The target was a DUF4325 domain-containing protein.

Target sequence: MTHEFFMKELFGCFLADGDQANAFRFNEVEAKTSLGSLIVFDFEGVTNMTESFSNALFGNLAEDHPFDLIDRVRFKNCSPLIRGFLVSAVSHGIERGKRLARSE

Starting nanobody, numbered sequentially rather than by an antibody scheme: QVQLQESGGGLVQAGGSLRLSCAASGSILSILKMDWDRQAPGKQRELVATIIANGTTNYADSVKGRFTISRDNAKNTVYLQMNSLKPEDTAVYYCNAKAFSPRDPMGEYWGQGTQVTVSS

The two are predicted to dock like this:
Amino acid sequence: MTHEFFMKELFGCFLADGDQANAFRFNEVEAKTSLGSLIVFDFEGVTNMTESFSNALFGNLAEDHPFDLIDRVRFKNCSPLIRGFLVSAVSHGIERGKRLARSE
Amino acid sequence: QVQLQESGGGLVQAGGSLRLSCAASGSILSILKMDWDRQAPGKQRELVATIIANGTTNYADSVKGRFTISRDNAKNTVYLQMNSLKPEDTAVYYCNAKAFSPRDPMGEYWGQGTQVTVSS
């Protein structure tokens, strides 16, 4: 099943509140990906985002559930600025999830 | 465009080894995951091995202990070291990537495939 989240409708044009992002990640996003759902984040009308928001939602999802993010999450209507926040948050989140005892 | 190129396939005797390479090129912002899949004649494509950006790996049960996936971040290249090869490993091997690119922030890309043939 595909669930689409319209980020401007949910949070406004400036995605800034990391506490809201964290609650949304836990209550809505992870709840759906754990059931095998596809998630689409639509950024139409979103003009900016903070590192706090992008890390709380996308960075932490990438850290805790990298395979769910990579396999089940898609992004639509991203400005170059929003894309930059996404790349940074997701890439750093995946790296933070690295296990210290892992053999490479 | 992101492009993937496999190499290293060929004919090898049972018990032998091969090392496959998958080089990624083009407009790549970040590679999040690289997979090796294979498809034998008349069979469905199956996942063989996966590696994500932080080095986490997974393997199909049929290849555990014999195959090793690894990544060279400096070259945007992923390898599949295949040891103790068996005739049932004969297949076309494909690499697949999930990556950020300027065109698509979670794009999926496939290589053309490389033939591996294991003779008895």

All structures and binding effects described here were predicted, not measured.

The first variant was L32D+S101R. In the starting nanobody, which served as the initial reference, L32 of CDR1 lay against target I70, V90 and I94, while S101 of CDR3 grazed target R83. The modelled interaction became much weaker, and the binder could not be placed reliably. Burying a carboxylate among aliphatic side chains was a likely cost, although the swaps were not separated.

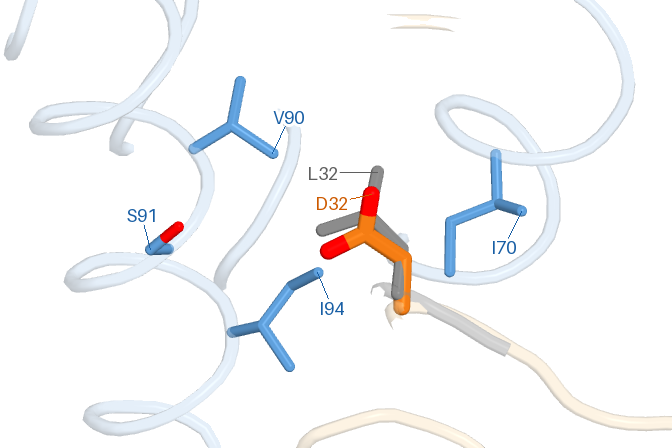
L32D overlaid on the reference pose near target I70, V90 and I94, with the old side chain gray, the new one orange and target residues blue. Only one of the repeated predictions is pictured each time, with dashes for its possible hydrogen bonds; the text follows the consensus of the predictions, so the two can differ.

L32K+K33R+I52V changed the same leucine together with K33, which touched target I70 and formed a salt bridge with D71, and I52 of CDR2, which rested on target P66, F67 and I70. The combination was computed to be strongly unfavorable. No dependable binding geometry emerged. A charge at binder position 32 and a shorter side chain at 52 could both have disrupted the nonpolar packing around target I70.

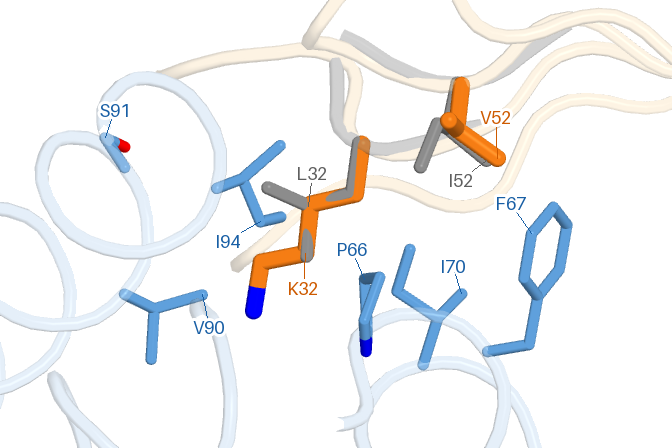
L32K and I52V overlaid on the reference pose near target P66, F67, I70, V90 and I94.

In N54G+T56S+R103Q, the replaced CDR2 asparagine had hydrogen-bonded to the backbone of target I94 and leaned on target I94 and K98. Binder T56 had contacted target F67, and R103 of CDR3 had brushed target R83. A large weakening of the modelled interaction followed. G54 made a backbone hydrogen bond to target K98, S56 still met F67, and Q103 had no lasting contact. Losing the bond to I94, along with one between binder S30 and target S91, may have outweighed the contacts gained.

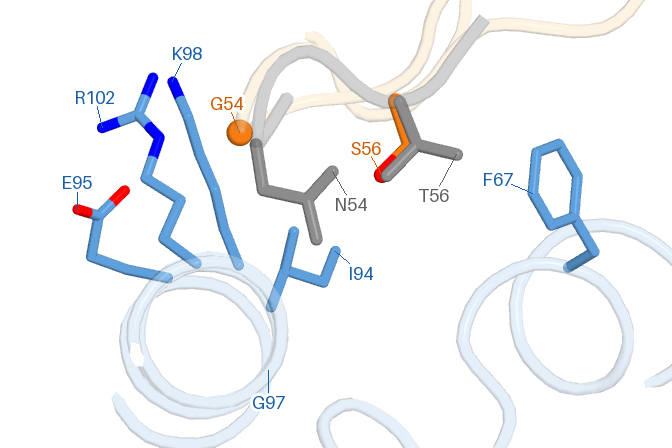
N54G and T56S with target F67, I94, E95 and K98.

The single swap L32E replaced only the leucine facing target I70, V90 and I94. It was computed to be highly unfavorable and left the binding geometry uncertain. An acid at this position was therefore damaging by itself, probably because the hydrophobic patch could not compensate for stripping water from the charge.

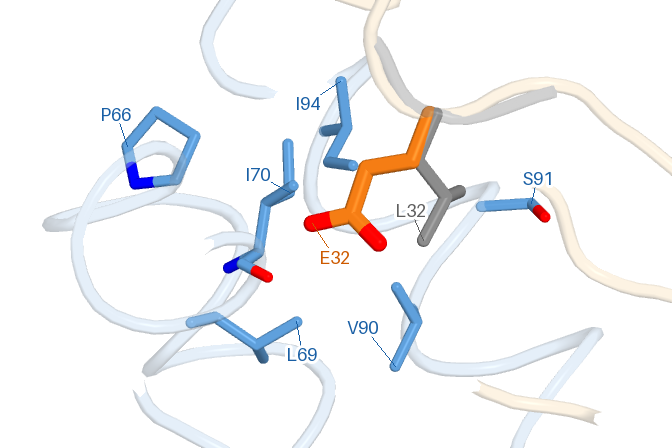
L32E overlaid on the reference pose among target I70, V90, S91 and I94.

N58P altered a CDR2 residue that only skimmed target F67. The modelled interaction got weaker. Proline sat more fully against F67, so the contacts did not explain the loss; its restricted backbone and missing amide hydrogen may have suited this segment poorly.

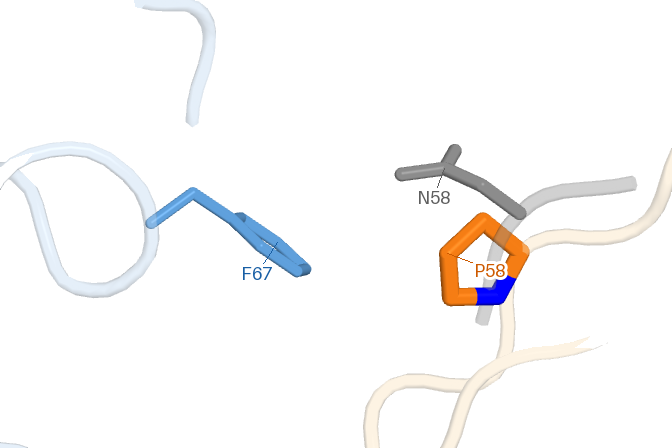
N58P beside target F67.

G55H+K98V+F100L combined a swap at a noncontacting CDR2 glycine with two in CDR3. Binder K98 had touched target I70 and paired with D71, while F100 had spanned target F75, V87 and V90. This variant was computed to be very unfavorable. The binder shifted, V98 kept I70 without the salt bridge, L100 exchanged F75 for S91, and H55 found no steady partner. Binder S30 and N54 also lost their hydrogen bonds, suggesting that the disturbance spread beyond the swapped sites.

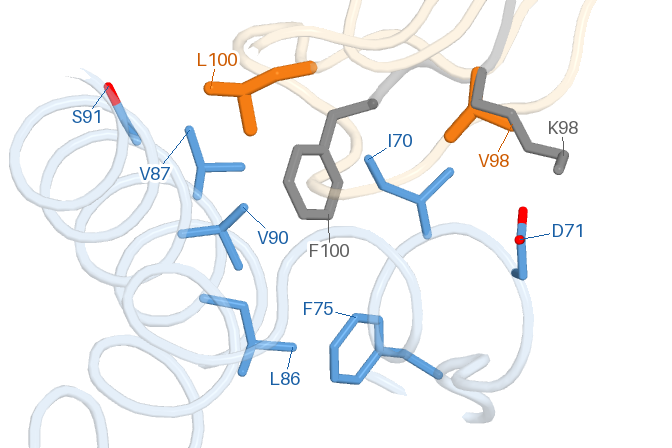
K98V and F100L with target I70, D71, F75, V87, V90 and S91.

A53S+A99L involved a CDR2 alanine at the edge of target I94 and E95 and a CDR3 alanine without steady target contact. The modelled interaction became stronger, and this variant became the reference. Neither new side chain added contacts, but binder N54 gained packing against target E95 and a backbone hydrogen bond to target K98. The benefit may have come indirectly through loop conformation and could not be assigned to either swap.

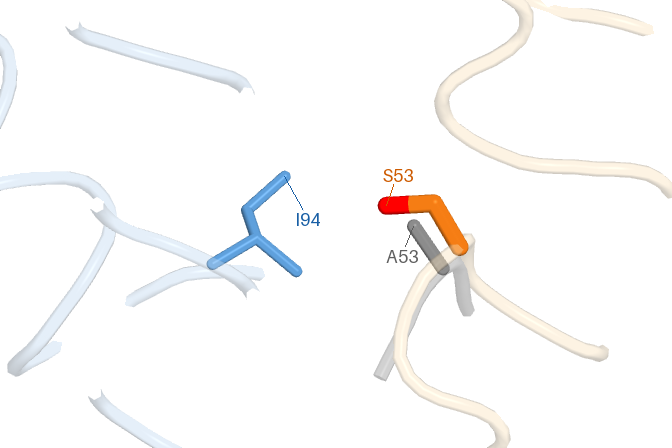
A53S next to target I94.

On that background, S53E+F100L+P105K replaced the serine near target I94 and E95, the phenylalanine covering target F75, L86, V87 and V90, and a CDR3 proline resting on F75. The modelled interaction was far weaker, with no reliable placement of the binder. Plausible causes included repulsion from target E95, reduced hydrophobic coverage and a new charge beside F75.

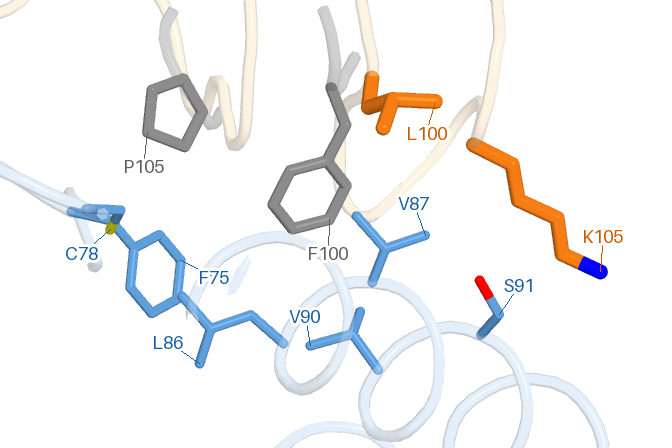
F100L and P105K with target F75, L86, V87 and V90.

L29Y+T50L exchanged a CDR1 leucine lying against target R83 and V87 and a CDR2 threonine in marginal contact with target F67. The pair was computed to be unfavorable. L50 engaged F67, whereas Y29 retained V87 but lost R83. The tyrosine may have fitted less well, although other contacts were gained and neither swap was tested alone.

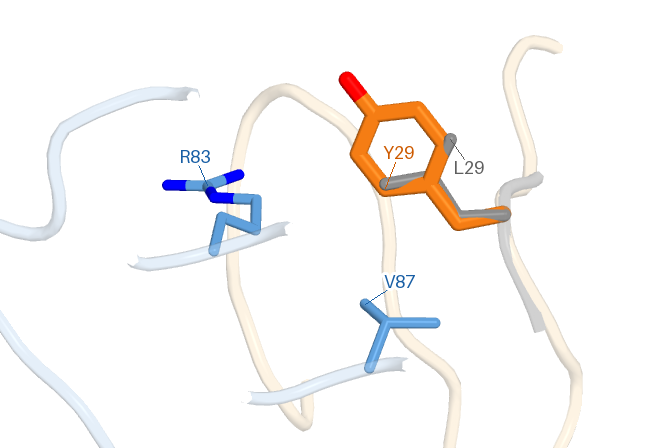
L29Y with target R83 and V87.

S53W+K98I changed the serine bordering target I94 and E95, along with the binder lysine that bridged to target D71 and lay along I70 and the like-charged R74. The modelled interaction weakened sharply, and no trustworthy complex was obtained. Crowding by tryptophan, loss of the salt bridge or both could have been responsible.

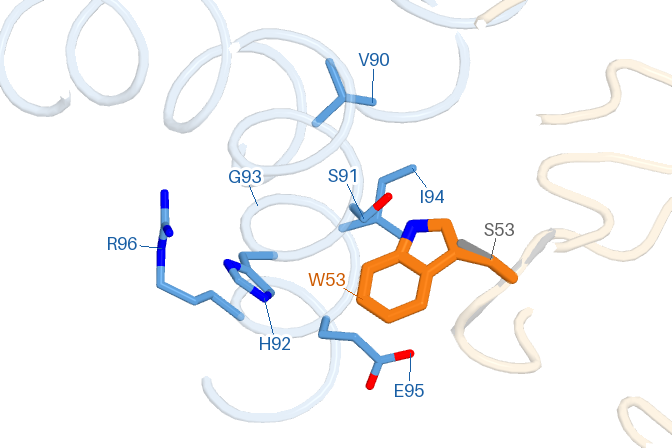
S53W overlaid on the reference pose near target S91, I94 and E95.

In N54S+F100M+M106I, the original N54 had contacted target I94, E95 and K98, and F100 had covered target F75, L86, V87 and V90. M106 of CDR3 had reached target L69, R74 and F75. Together the swaps were computed to be strongly unfavorable. S54 kept only packing against target K98, M100 gained S91 but lost F75 and L86, and I106 lost R74. The missing hydrogen bonds at position 54 and thinner hydrophobic packing probably both contributed.

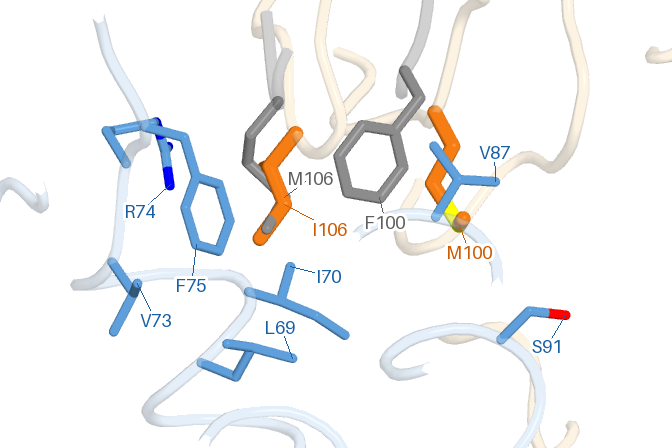
F100M and M106I with target L69, R74, F75, V87 and S91.

N54S+K98E+F100M repeated the swaps at the I94-bonded asparagine and the F75-facing phenylalanine, and reversed the charge of the lysine paired with target D71. The result was a much weaker modelled interaction without a well-defined pose. Placing an acid near D71 may have compounded the losses seen with the other two swaps.

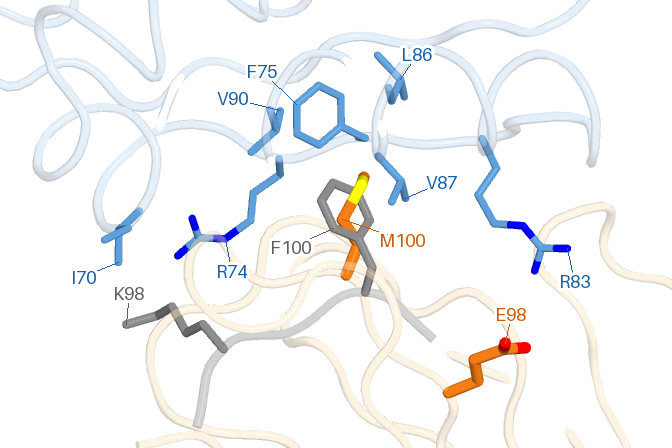
K98E and F100M with target I70, R74, F75, V87 and V90.

S30G+S53K+N58L replaced the CDR1 serine hydrogen-bonded to target S91, the serine near target I94 and E95, and the asparagine skimming target F67. The modelled interaction was essentially unchanged, and the reference was kept. G30 lost contact, K53 lay against S91 and E95, and L58 settled on F67. Gains and losses may have cancelled, or each may have been small.

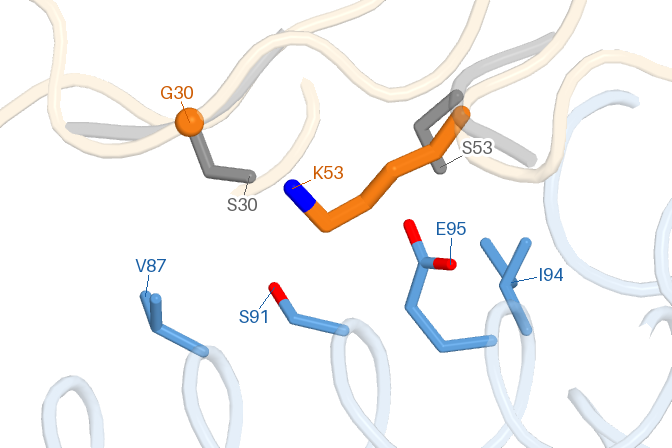
S30G and S53K with target V87, S91, I94 and E95.

S30K changed only the serine that hydrogen-bonded to target S91. The swap was computed to be favorable and joined A53S+A99L in the reference. K30 merely brushed target V87 and S91, while binder K33 gained contact with target F67. The serine's hydrogen bond was evidently dispensable, but the lysine's own contacts did not explain the improvement.

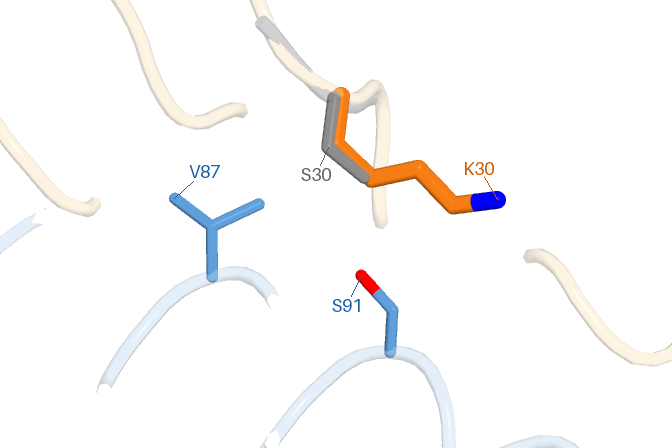
S30K beside target V87 and S91.

S53Y+N58M+S101G altered peripheral residues, with S53 lightly touching target I94 and E95, N58 near target F67 and S101 near target R83. The modelled interaction got much weaker. Yet Y53 lay against S91, I94 and E95, M58 met F67, and G101 formed a backbone hydrogen bond to R83. Elsewhere, binder N54, F100 and M106 lost target E95, L86 and L69, respectively, so the new contacts may have come at the expense of established packing.

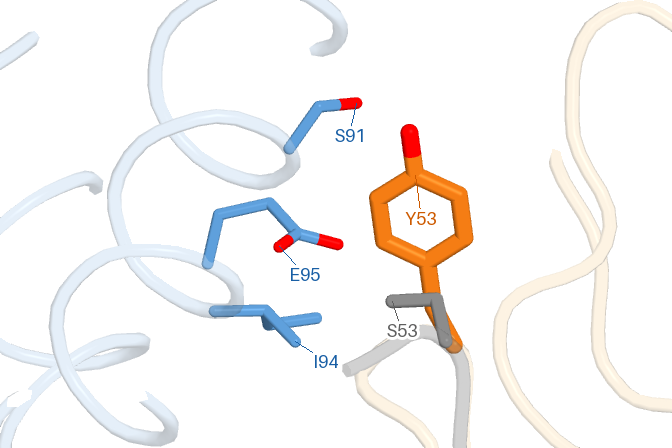
S53Y with target S91, I94 and E95.

K98R+D104E+P105L lay entirely within CDR3. Binder K98 had touched target I70 and paired with D71 close to R74, D104 had lacked a steady partner, and P105 had rested on target F75. The modelled interaction grew stronger, and all three swaps entered the reference. L105 reached across target F75, R83 and L86, although binder F100 gave up F75 and L86. R98 lay along I70 and the like-charged R74 without the D71 salt bridge, and E104 remained free. Broader packing by leucine was a plausible benefit, but no variant isolated it.

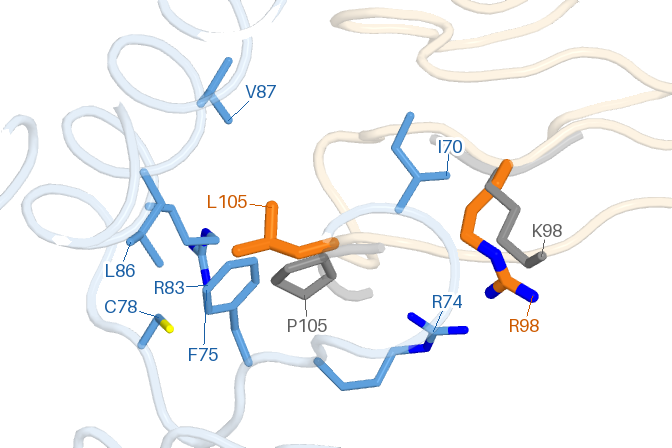
K98R and P105L with target I70, R74, F75, R83 and L86.

L32Y+I52M+T57W replaced the leucine then contacting target I70, the isoleucine on target P66, F67 and I70, and a noncontacting CDR2 threonine. The set was computed to be highly unfavorable. Y32 touched target I70, V90, S91 and I94 and hydrogen-bonded to S91, M52 kept the isoleucine's partners, and W57 made no steady contact. These contacts did not account for the loss. Added bulk may have strained the fit, as binder K30, T56 and R98 lost packing against target S91, F67 and R74, respectively.

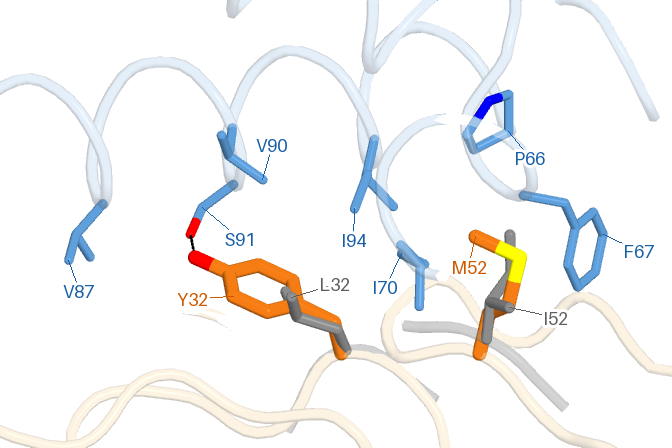
L32Y and I52M with target P66, F67, I70, V90, S91 and I94.

R98E reversed the charge of the arginine lying against target I70 and R74. On its own it made the modelled interaction far weaker. E98 kept I70 and formed a salt bridge with R74, but also sat near the acidic D71. Repulsion from D71 probably outweighed the new pairing, consistent with the earlier variant containing K98E.

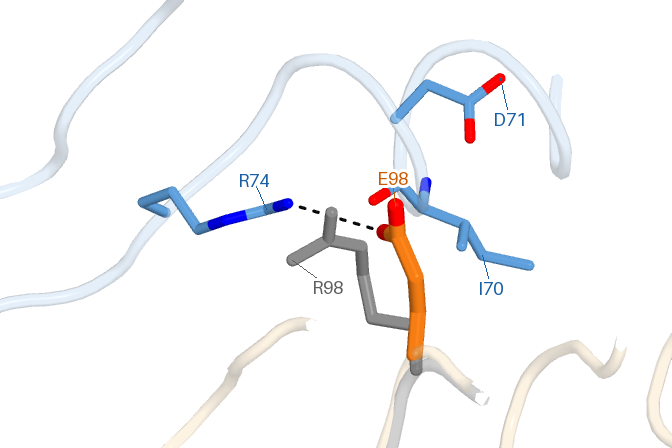
R98E with target I70, D71 and R74.

The best design overall was S30K+A53S+K98R+A99L+D104E+P105L. Its interface was predicted with confidence, and its modelled interaction was far stronger than that of the starting nanobody.

Final sequence: QVQLQESGGGLVQAGGSLRLSCAASGSILKILKMDWDRQAPGKQRELVATIISNGTTNYADSVKGRFTISRDNAKNTVYLQMNSLKPEDTAVYYCNARLFSPRELMGEYWGQGTQVTVSS

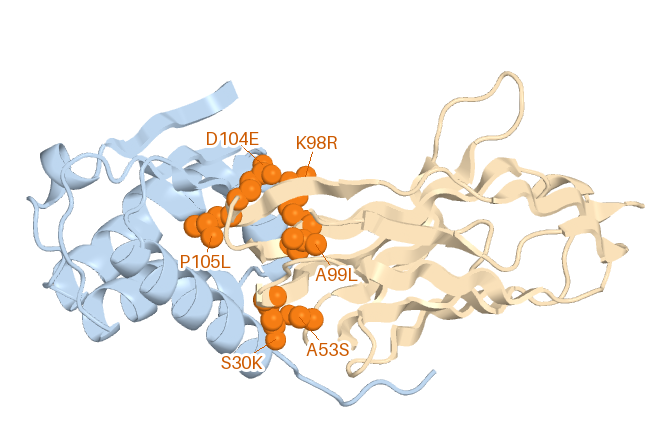
The final complex, with the target pale blue, the binder pale orange and side chains that differ from the start shown as orange spheres.

Taken together, the predictions favored a binder that covered the target's hydrophobic surface with closely fitting nonpolar side chains. Binder L32 and I52 met target I70, with I52 extending to P66 and F67 and binder T56 also resting on F67. In CDR3, F100 covered target V87 and V90, L105 covered F75, R83 and L86, and M106 covered L69, I70 and F75. The favored polar residues were K33 opposite target D71, N54 bonded to the backbone of target I94, and a long, positively charged side chain at binder position 98. Lysine was preferred to serine at binder position 30, whereas S53, L99, R98, E104 and L105 were supported only in combination.

The clearest things to avoid were acids at binder positions 32 and 98 and proline at 58, each computed to be unfavorable alone. Combined swaps also argued, less directly, against lysine or tyrosine at 32, large aromatics at 53, smaller residues at 54, branched aliphatics at 98, and leucine or methionine in place of F100. Extra contacts at the rim did not reliably strengthen the modelled interaction.